A glutamine on a helix of the general stress protein CsbD, from Reyranella, lay at the centre of the site studied here. The binder was a nanobody of 126 residues, and the target sequence may represent a single domain of the protein.

Target sequence: MATQDQAANARKLLQQDIHVKWNKFSEQEVGAIKSNDDLVVQLVAKYGLAKDAAQRDADALLKGRSL

Starting nanobody: QVQLVESGGGLVQAGDSLRLSCAASGRTSGLNIMAWFRQAPGKEREFVAAILLVFTNTYYADSVRGRFTISKDNAKNTVNLRMNSLKSEDTAIYYCAARTPGIAFDGFSPESYSYWGQGTQVTVSS

Backbone model:
Amino acid sequence: MATQDQAANARKLLQQDIHVKWNKFSEQEVGAIKSNDDLVVQLVAKYGLAKDAAQRDADALLKGRSL
Amino acid sequence: QVQLVESGGGLVQAGDSLRLSCAASGRTSGLNIMAWFRQAPGKEREFVAAILLVFTNTYYADSVRGRFTISKDNAKNTVNLRMNSLKSEDTAIYYCAARTPGIAFDGFSPESYSYWGQGTQVTVSS
């Protein structure tokens, strides 16, 4: 069993997933995304997606995990 | 369609160092974490170390922290485990594991990994 903060570890892996999926976000930019709702806002801004499309794409990647 | 091949195991003396390598081949795009697990006779497979393949953050079991170092070689799709100050308790079959993006980070449990190597034996004599 690891002694590391499991929530922080989970957040870092999720940030990596986001960075890989949406490569217009740098590692630093992904680190600055504040919440699941903020991810949707940033996807609209960075990719020009419609809000409902950004929401669906974010939900599909997040799968119930929290930033 | 990912193949993992471990190498570098062997018989060493307590206090020695050993370097394991895990080469990934096939459709390796999408892999996001690689890890080492080990299994001693009569024991369950236990987590040793993991590395995020893009951000390169590393994680270690308490029993190996400070002695083992996981790293990756980007040029060869290879993850290495350098094992220093080996003890008889480190004797085990060492397995490389990998996965694609998943639900929650539970990189400490074998069930979180989709791809496994066949293992390489490390034996540390006292």
């Amino acid at each position: 069993m690891a002694t590391q903060d499991q929530a922080a570890n989970a957040r870092k892996l999720l940030q990596q997933d986001i960075h890989v999926k949406w490569n217009k976000f740098s590692e630093q930019e992904v680190g600055a995304i504040k919440s699941n709702d903020d991810l949707v806002v940033q996807l609209v801004a960075k990719y020009g997606l419609a809000k409902d499309a950004a929401q669906r794409d974010a939900d599909a990647l997040l799968k119930g995990r929290s930033l | 369609q990912v193949q993992l091949v471990e190498s570098g195991g062997g018989l060493v003396q307590a206090g020695d160092s050993l370097r394991l390598s895990c080469a990934a081949s096939g459709r390796t795009s999408g892999l996001n974490i690689m890890a080492w697990f080990r299994q001693a006779p009569g024991k369950e497979r236990e987590f040793v170390a993991a590395i995020l393949l893009v951000f390169t953050n590393t994680y270690y079991a308490d029993s190996v922290r400070g002695r083992f170092t996981i790293s990756k070689d980007n040029a060869k799709n290879t993850v290495n485990l350098r094992m220093n100050s080996l003890k008889s308790e480190d004797t085990a079959i060492y397995y490389c594991a990998a996965r694609t993006p998943g639900i929650a980070f539970d990189g400490f449990s074998p069930e979180s990994y989709s791809y496994w190597g066949q293992g390489t034996q490390v034996t540390v004599s006292s």

All structures and binding effects described here were computed, and none was measured. Residues are numbered sequentially along each chain, without an antibody numbering scheme.

That glutamine, Q16, accepted or donated hydrogen bonds with the backbone of the nanobody's N32 in CDR1 and of V54 and F55 in CDR2. CDR2 also lay against the target's helical residues N9, K12, L13, Q15, H19, V20 and E27, while CDR3 reached L13 and the loop residue R65. Each candidate added nanobody mutations to the running best, initially the starting design, and was compared with it.

## Candidate 1: V54K, F55Y, A104G

With V54K and F55Y in CDR2 and A104G in CDR3, the nanobody was expected to be a much weaker binder. V54 had rested on the target's Q16 and V20, F55 had covered a patch from K12 to E27, and A104 had only grazed R65. No reliable pose emerged. A charged lysine may be a poor neighbour for nonpolar V20, but no mutation could be singled out.

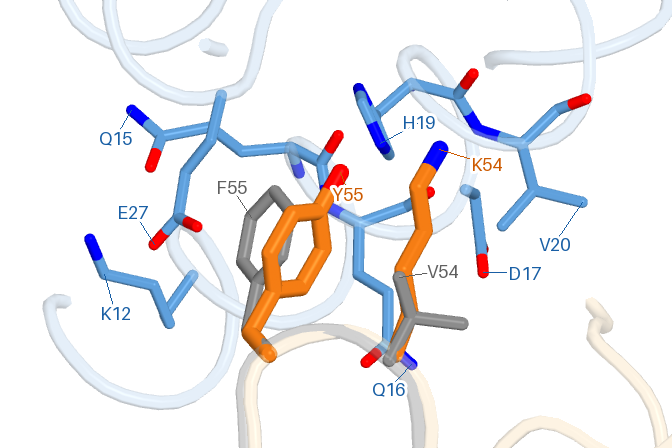
F55Y and V54K laid onto the earlier pose, with old side chains gray, new ones orange, and target residues including Q16, H19 and V20 blue. The close-ups each come from a single predicted structure, whose polar contacts are dashed; only those that persist from model to model count as bonds in the text.

## Candidate 2: T58Y, I103Y, F105G

A much weaker binder was predicted from T58Y in CDR2 with I103Y and F105G in CDR3. T58 had made no lasting contact, I103 had brushed the target's K63 and R65, and F105 had leaned on L13. The candidate could not be placed with confidence, and these modest old contacts did not explain the loss.

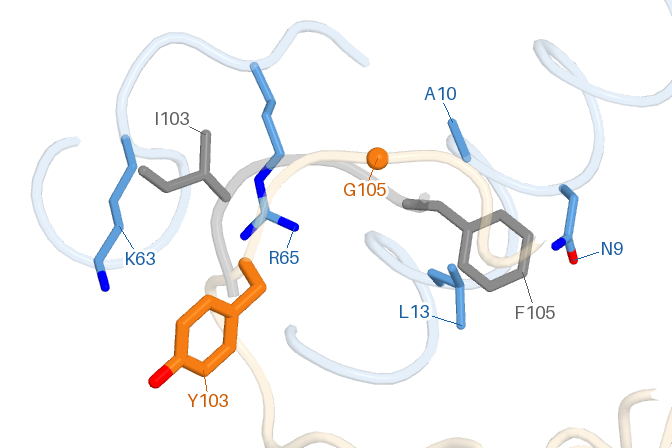
F105G and I103Y near the target's L13, K63 and R65.

## Candidate 3: F55Y, R99W, F108Y

Combining F55Y with R99W and F108Y in CDR3 also gave what was expected to be a far weaker binder. Of the old residues only F55 had much contact, since R99 had no steady partner and F108 just reached the target's N9. With the pose again uncertain, the three effects could not be separated.

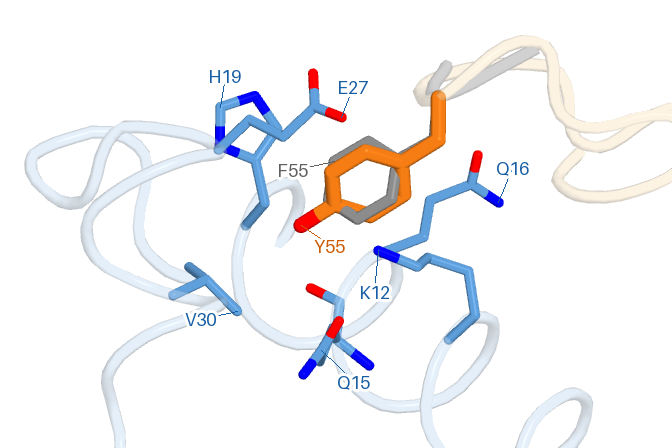
F55Y laid onto the earlier pose beside the target's Q15, Q16, H19 and E27.

## Candidate 4: F105A

F105A alone was expected to leave binding about unchanged. The CDR3 phenylalanine had lain against the target's L13, whereas alanine had no steady contact, so the ring apparently added little on balance. The starting design remained the running best.

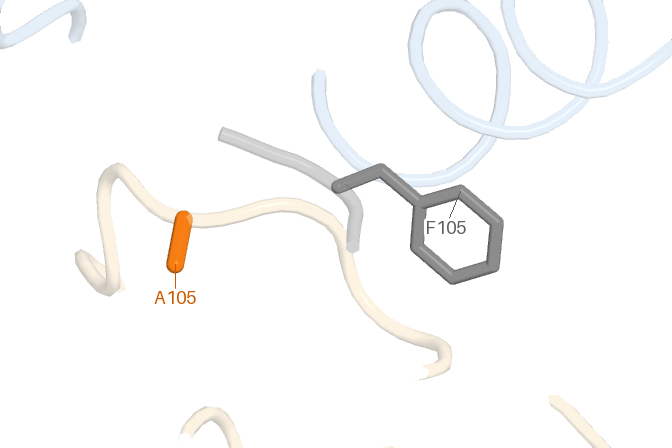
F105A with the old binder laid onto the new pose, and no target residue close enough to be drawn.

## Candidate 5: F55Y, N57D, Y59S, I103S

F55Y, N57D and Y59S in CDR2, together with I103S in CDR3, yielded a predicted stronger binder. Y55 kept the phenylalanine's contacts and added a hydrogen bond to the backbone of the target's Q15. D57 stayed against K12, where a negative charge should suit the lysine. S59 hydrogen-bonded to N9, on which the tyrosine had rested, and S103 settled against K63.

The pose shifted, bringing the nanobody's N32 onto target L13 and its F108 onto Q6. The credit belonged to the set, and all four mutations entered the running best.

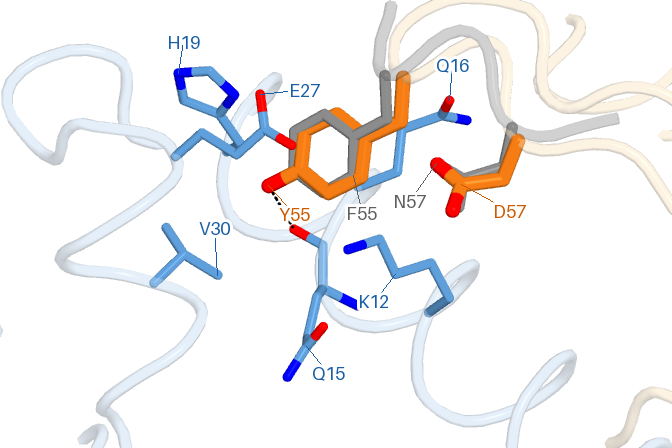
F55Y and N57D with the target's K12, Q15, Q16, H19 and E27.

## Candidate 6: L52F, L53V, S59R, G102W

The candidate carrying L52F, L53V and S59R in CDR2 and G102W in CDR3 was expected to be a weaker binder. F52 met the same target residues as leucine had, K12, L13 and Q16, and position 53 still only grazed Q16. R59 kept the hydrogen bond to N9 and also lay against it. However, W102 lacked the glycine's backbone hydrogen bond to R65, and the nanobody's F108 left Q6. Those losses may have outweighed the added contact.

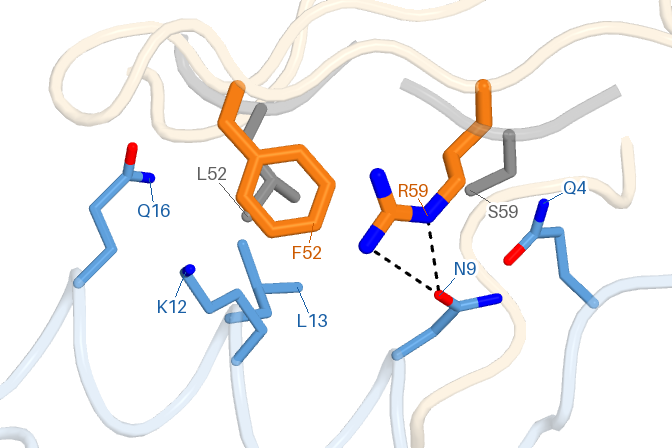
L52F and S59R beside the target's N9, K12, L13 and Q16.

## Candidate 7: F105A

Made on the new background, F105A was expected to give a stronger binder. The ring had sat on the target's A10 and L13, which alanine scarcely reached. Its neighbours moved in, with D106 resting on A10 and the backbone of G107 hydrogen-bonding to N9. Removing bulk probably let CDR3 sit closer, even though the nanobody's D62 now approached the like-charged target D5. A mutation that had been neutral earlier thus joined the running best.

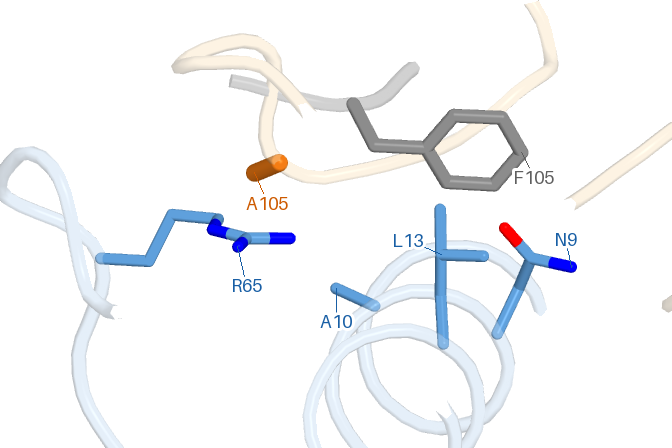
F105A with the target's N9, A10, L13 and R65.

## Candidate 8: P101L

P101L in CDR3 made for a much weaker binder in the prediction. Proline had rested on the target's D17, and leucine extended to V20 and K21 as well. Despite this and other new CDR3 contacts, N32 lost target L13, L53 lost its backbone hydrogen bond to Q16, and D57 lost a salt bridge that it had by then formed with K12. The compact, rigid proline may have helped keep the other loops seated.

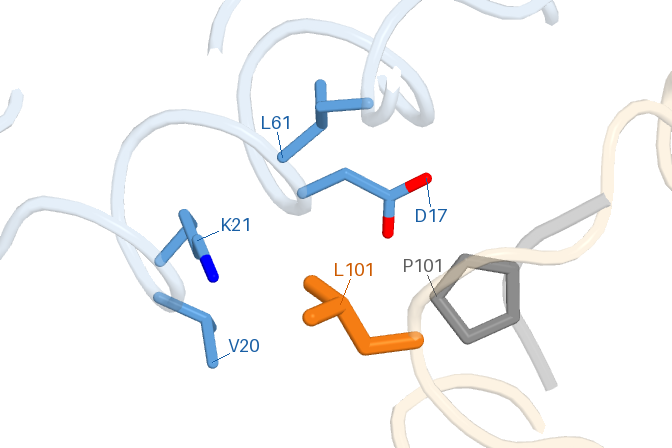
P101L near the target's D17, V20 and K21.

## Candidate 9: S59Y

Restoring the original tyrosine through S59Y was expected to produce a far weaker binder. The serine's hydrogen bond to target N9 gave way to ring contacts with Q4 and N9. The nanobody's N32 came off L13 and its L52 off K12, although G102 gained a backbone hydrogen bond to K63. On this background, the ring seemed to be accommodated at the expense of central contacts.

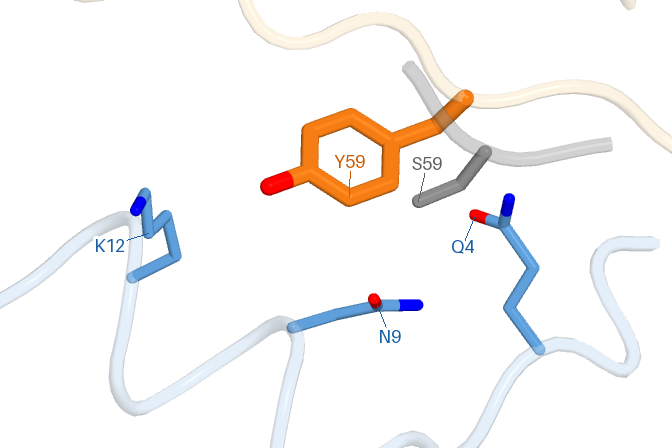
S59Y with the target's Q4, N9 and K12.

## Candidate 10: N32V

The single CDR1 mutation N32V led to a predicted much weaker binder. Valine kept the backbone hydrogen bond to target Q16 and lay against Q16 and V20, but it had no polar group for D17 and no longer touched L13. V54 also lost V20, and Y55 its bond to Q15. New polar contacts elsewhere, including a salt bridge from R99 to target D17, evidently did not make up for the asparagine.

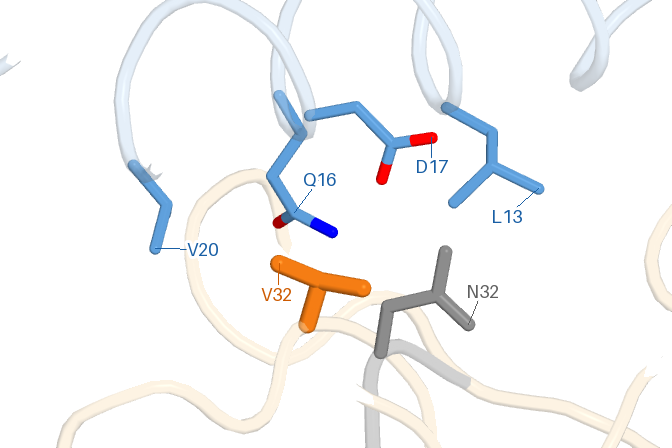
N32V among the target's L13, Q16, D17 and V20.

## Candidate 11: N32L, I33V, Y55F, R99Y

N32L and I33V in CDR1, with Y55F and R99Y, were together expected to make a much weaker binder. Like valine, L32 gave up the target's D17 and L13 and touched V20. V33 stayed on L13, while F55 had no hydroxyl for the Q15 backbone. Y99 gained L13 and a hydrogen bond to D17, but L53 and S59 lost their bonds to Q16 and N9, and D57 came near the like-charged E27. Again, reaching D17 from another position appeared insufficient.

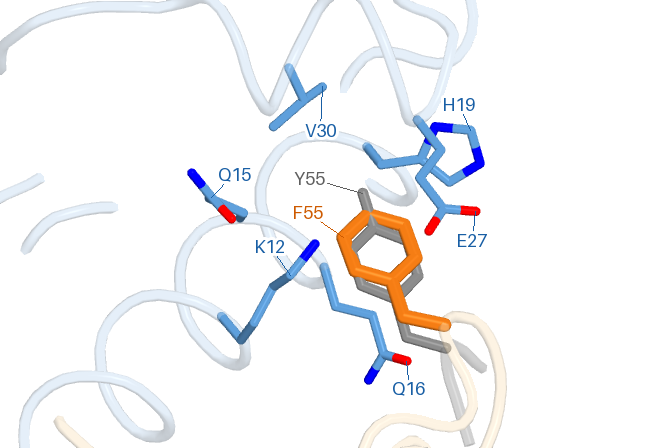
Y55F against the target's Q15, Q16, H19 and E27.

## Candidate 12: V54I, Y55F, G102Y, A105F

For V54I, Y55F, G102Y and A105F, the expectation was a far weaker binder. I54 held the target's Q16 but lost V20, and F55 dropped the bond to Q15. The backbone of Y102 bonded to K63 in place of R65, and the restored F105 only skimmed L13. The nanobody also lost the links from N32 to L13, L53 to Q16 and D57 to K12, suggesting a loosening across the site.

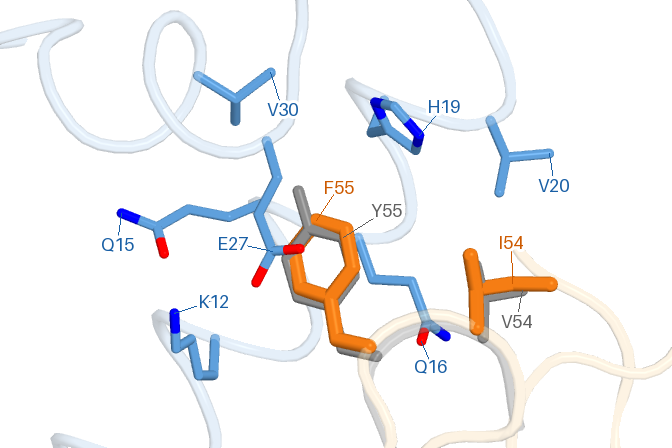
Y55F and V54I near the target's Q15, Q16, H19 and V20.

## Candidate 13: N32H, L53Y, Y55Q, F108V

A much weaker binder was expected when N32H, L53Y, Y55Q and F108V were combined. N32, L53 and Y55 had all bonded to target Q16 through their backbones, and F108 had spread over M1, D5, Q6 and N9. No trustworthy pose was found, perhaps because all three loops were disturbed at once.

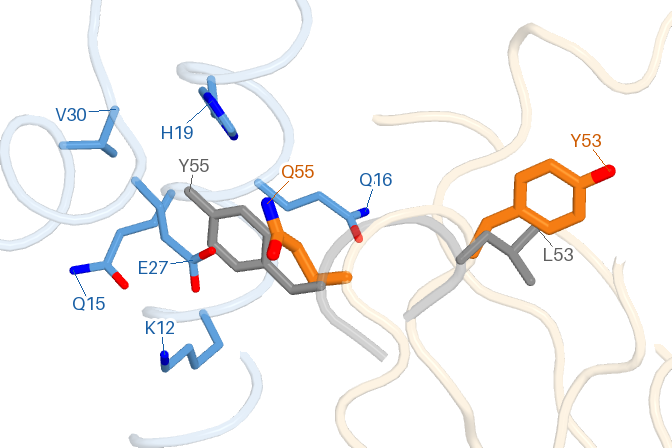
Y55Q and L53Y laid onto the earlier pose near the target's Q15, Q16 and H19.

## Candidate 14: L53M, S59G, P101G

With L53M, S59G and P101G, the prediction was again a much weaker binder. The old residues had engaged the target's Q16, N9 and D17, respectively, and the new ones could not be placed reliably. The glycines removed side chains and may have made the loops too flexible.

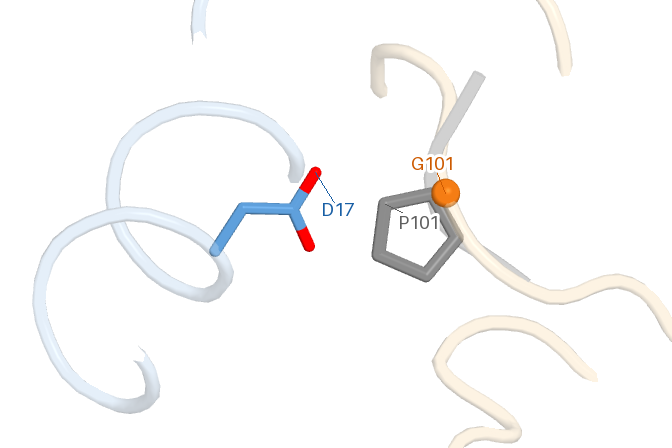
P101G laid onto the earlier pose beside the target's D17.

## Candidate 15: D57N, S59Y, P101L

D57N, S59Y and P101L gave a candidate expected to be a far weaker binder. N57 still touched the target's K12 but lacked the charge for a salt bridge. Y59 lay on N9 without a hydrogen bond, and L101 again stretched from D17 to V20 and K21. The pose moved, and Y55 gained a bond to H19, but N32 lost L13 and L53 lost its bond to Q16, as with P101L alone.

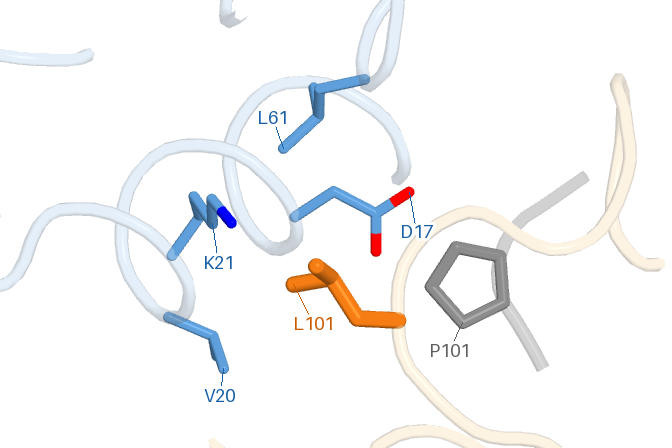
P101L alongside the target's D17, V20 and K21.

## Candidate 16: F108R

F108R in CDR3 was predicted to give a weaker binder. Phenylalanine had covered the target's M1, D5, Q6 and N9, whereas arginine touched only Q6 and formed no salt bridge with D5. The neighbouring G107 lost its backbone hydrogen bond to N9. A broad ring appeared to suit this end of the site better than a flexible charged chain.

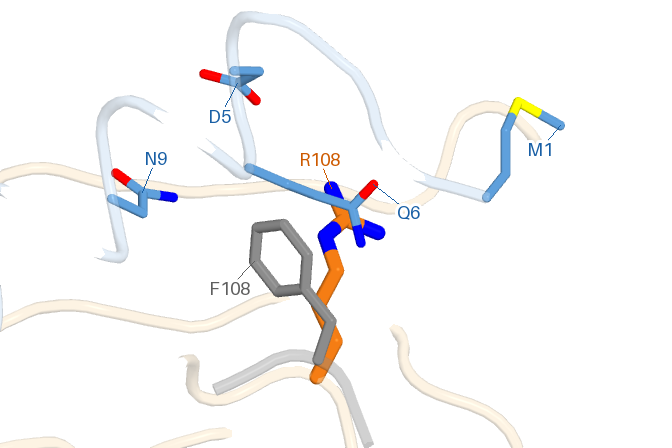
F108R with the target's M1, D5, Q6 and N9.

## Candidate 17: S59Y, G102S, E111S

S59Y, joined by G102S and E111S in CDR3, was expected to make a stronger binder. Y59 gave up the serine's hydrogen bond and lay on the target's A8 and N9, a different placement from that in candidate 9. S102 preserved the backbone bond to R65, position 111 had no steady contact before or after, and Y55 added a hydrogen bond to H19.

Since S59Y alone had fared poorly, one or both serines probably helped, though the contacts did not show how. All three mutations were kept.

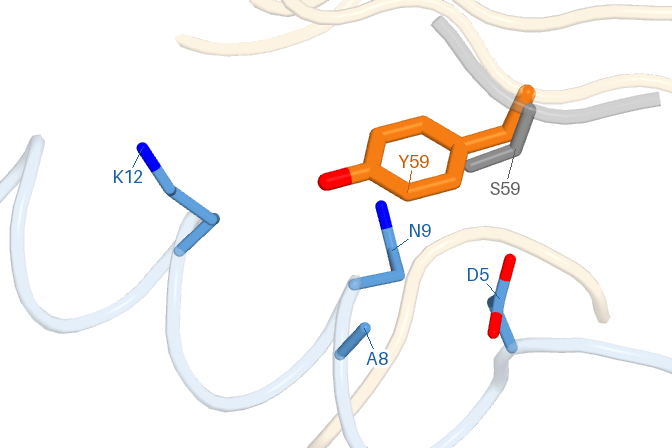
S59Y beside the target's D5, A8, N9 and K12.

## What the target wants from a binder

Candidate 17 was the best design overall, with a confidently modelled interface, and was expected to be a much stronger binder than the start. It carried F55Y, N57D, G102S, I103S, F105A and E111S, with position 59 back at tyrosine.

Final nanobody: QVQLVESGGGLVQAGDSLRLSCAASGRTSGLNIMAWFRQAPGKEREFVAAILLVYTDTYYADSVRGRFTISKDNAKNTVNLRMNSLKSEDTAIYYCAARTPSSAADGFSPSSYSYWGQGTQVTVSS

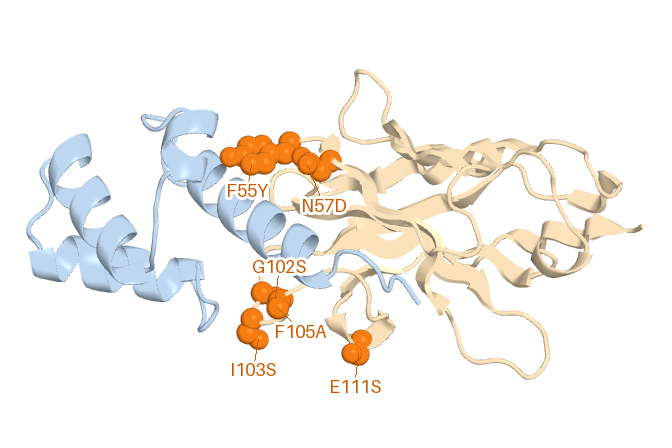
The whole final complex, with the target pale blue, the binder pale orange and side chains that differ from the start as orange spheres.

The predictions favored a binder that surrounded the target's Q16 with backbone hydrogen bonds from positions 32, 53, 54 and 55, supported by nonpolar I33 and L52 on L13 and V54 on V20. Single mutations made the clearest case for asparagine at 32 to bond with D17, proline at 101 beside that same aspartate, a small residue at 105, and phenylalanine at 108 over D5, Q6 and N9. Evidence from combinations also favored tyrosine at 55 for Q15 and H19, aspartate at 57 opposite K12, and a small residue at 102 whose backbone reached R65.

The predictions argued against aliphatic side chains at 32, leucine at 101, arginine at 108 and, less directly, large aromatics at 102. Position 59 could meet the target's N9 with serine or tyrosine, but tyrosine was favored only alongside the serines at 102 and 111. Extra contact at one position was best avoided whenever it cost the binder its modelled hold on K12, L13 and Q16.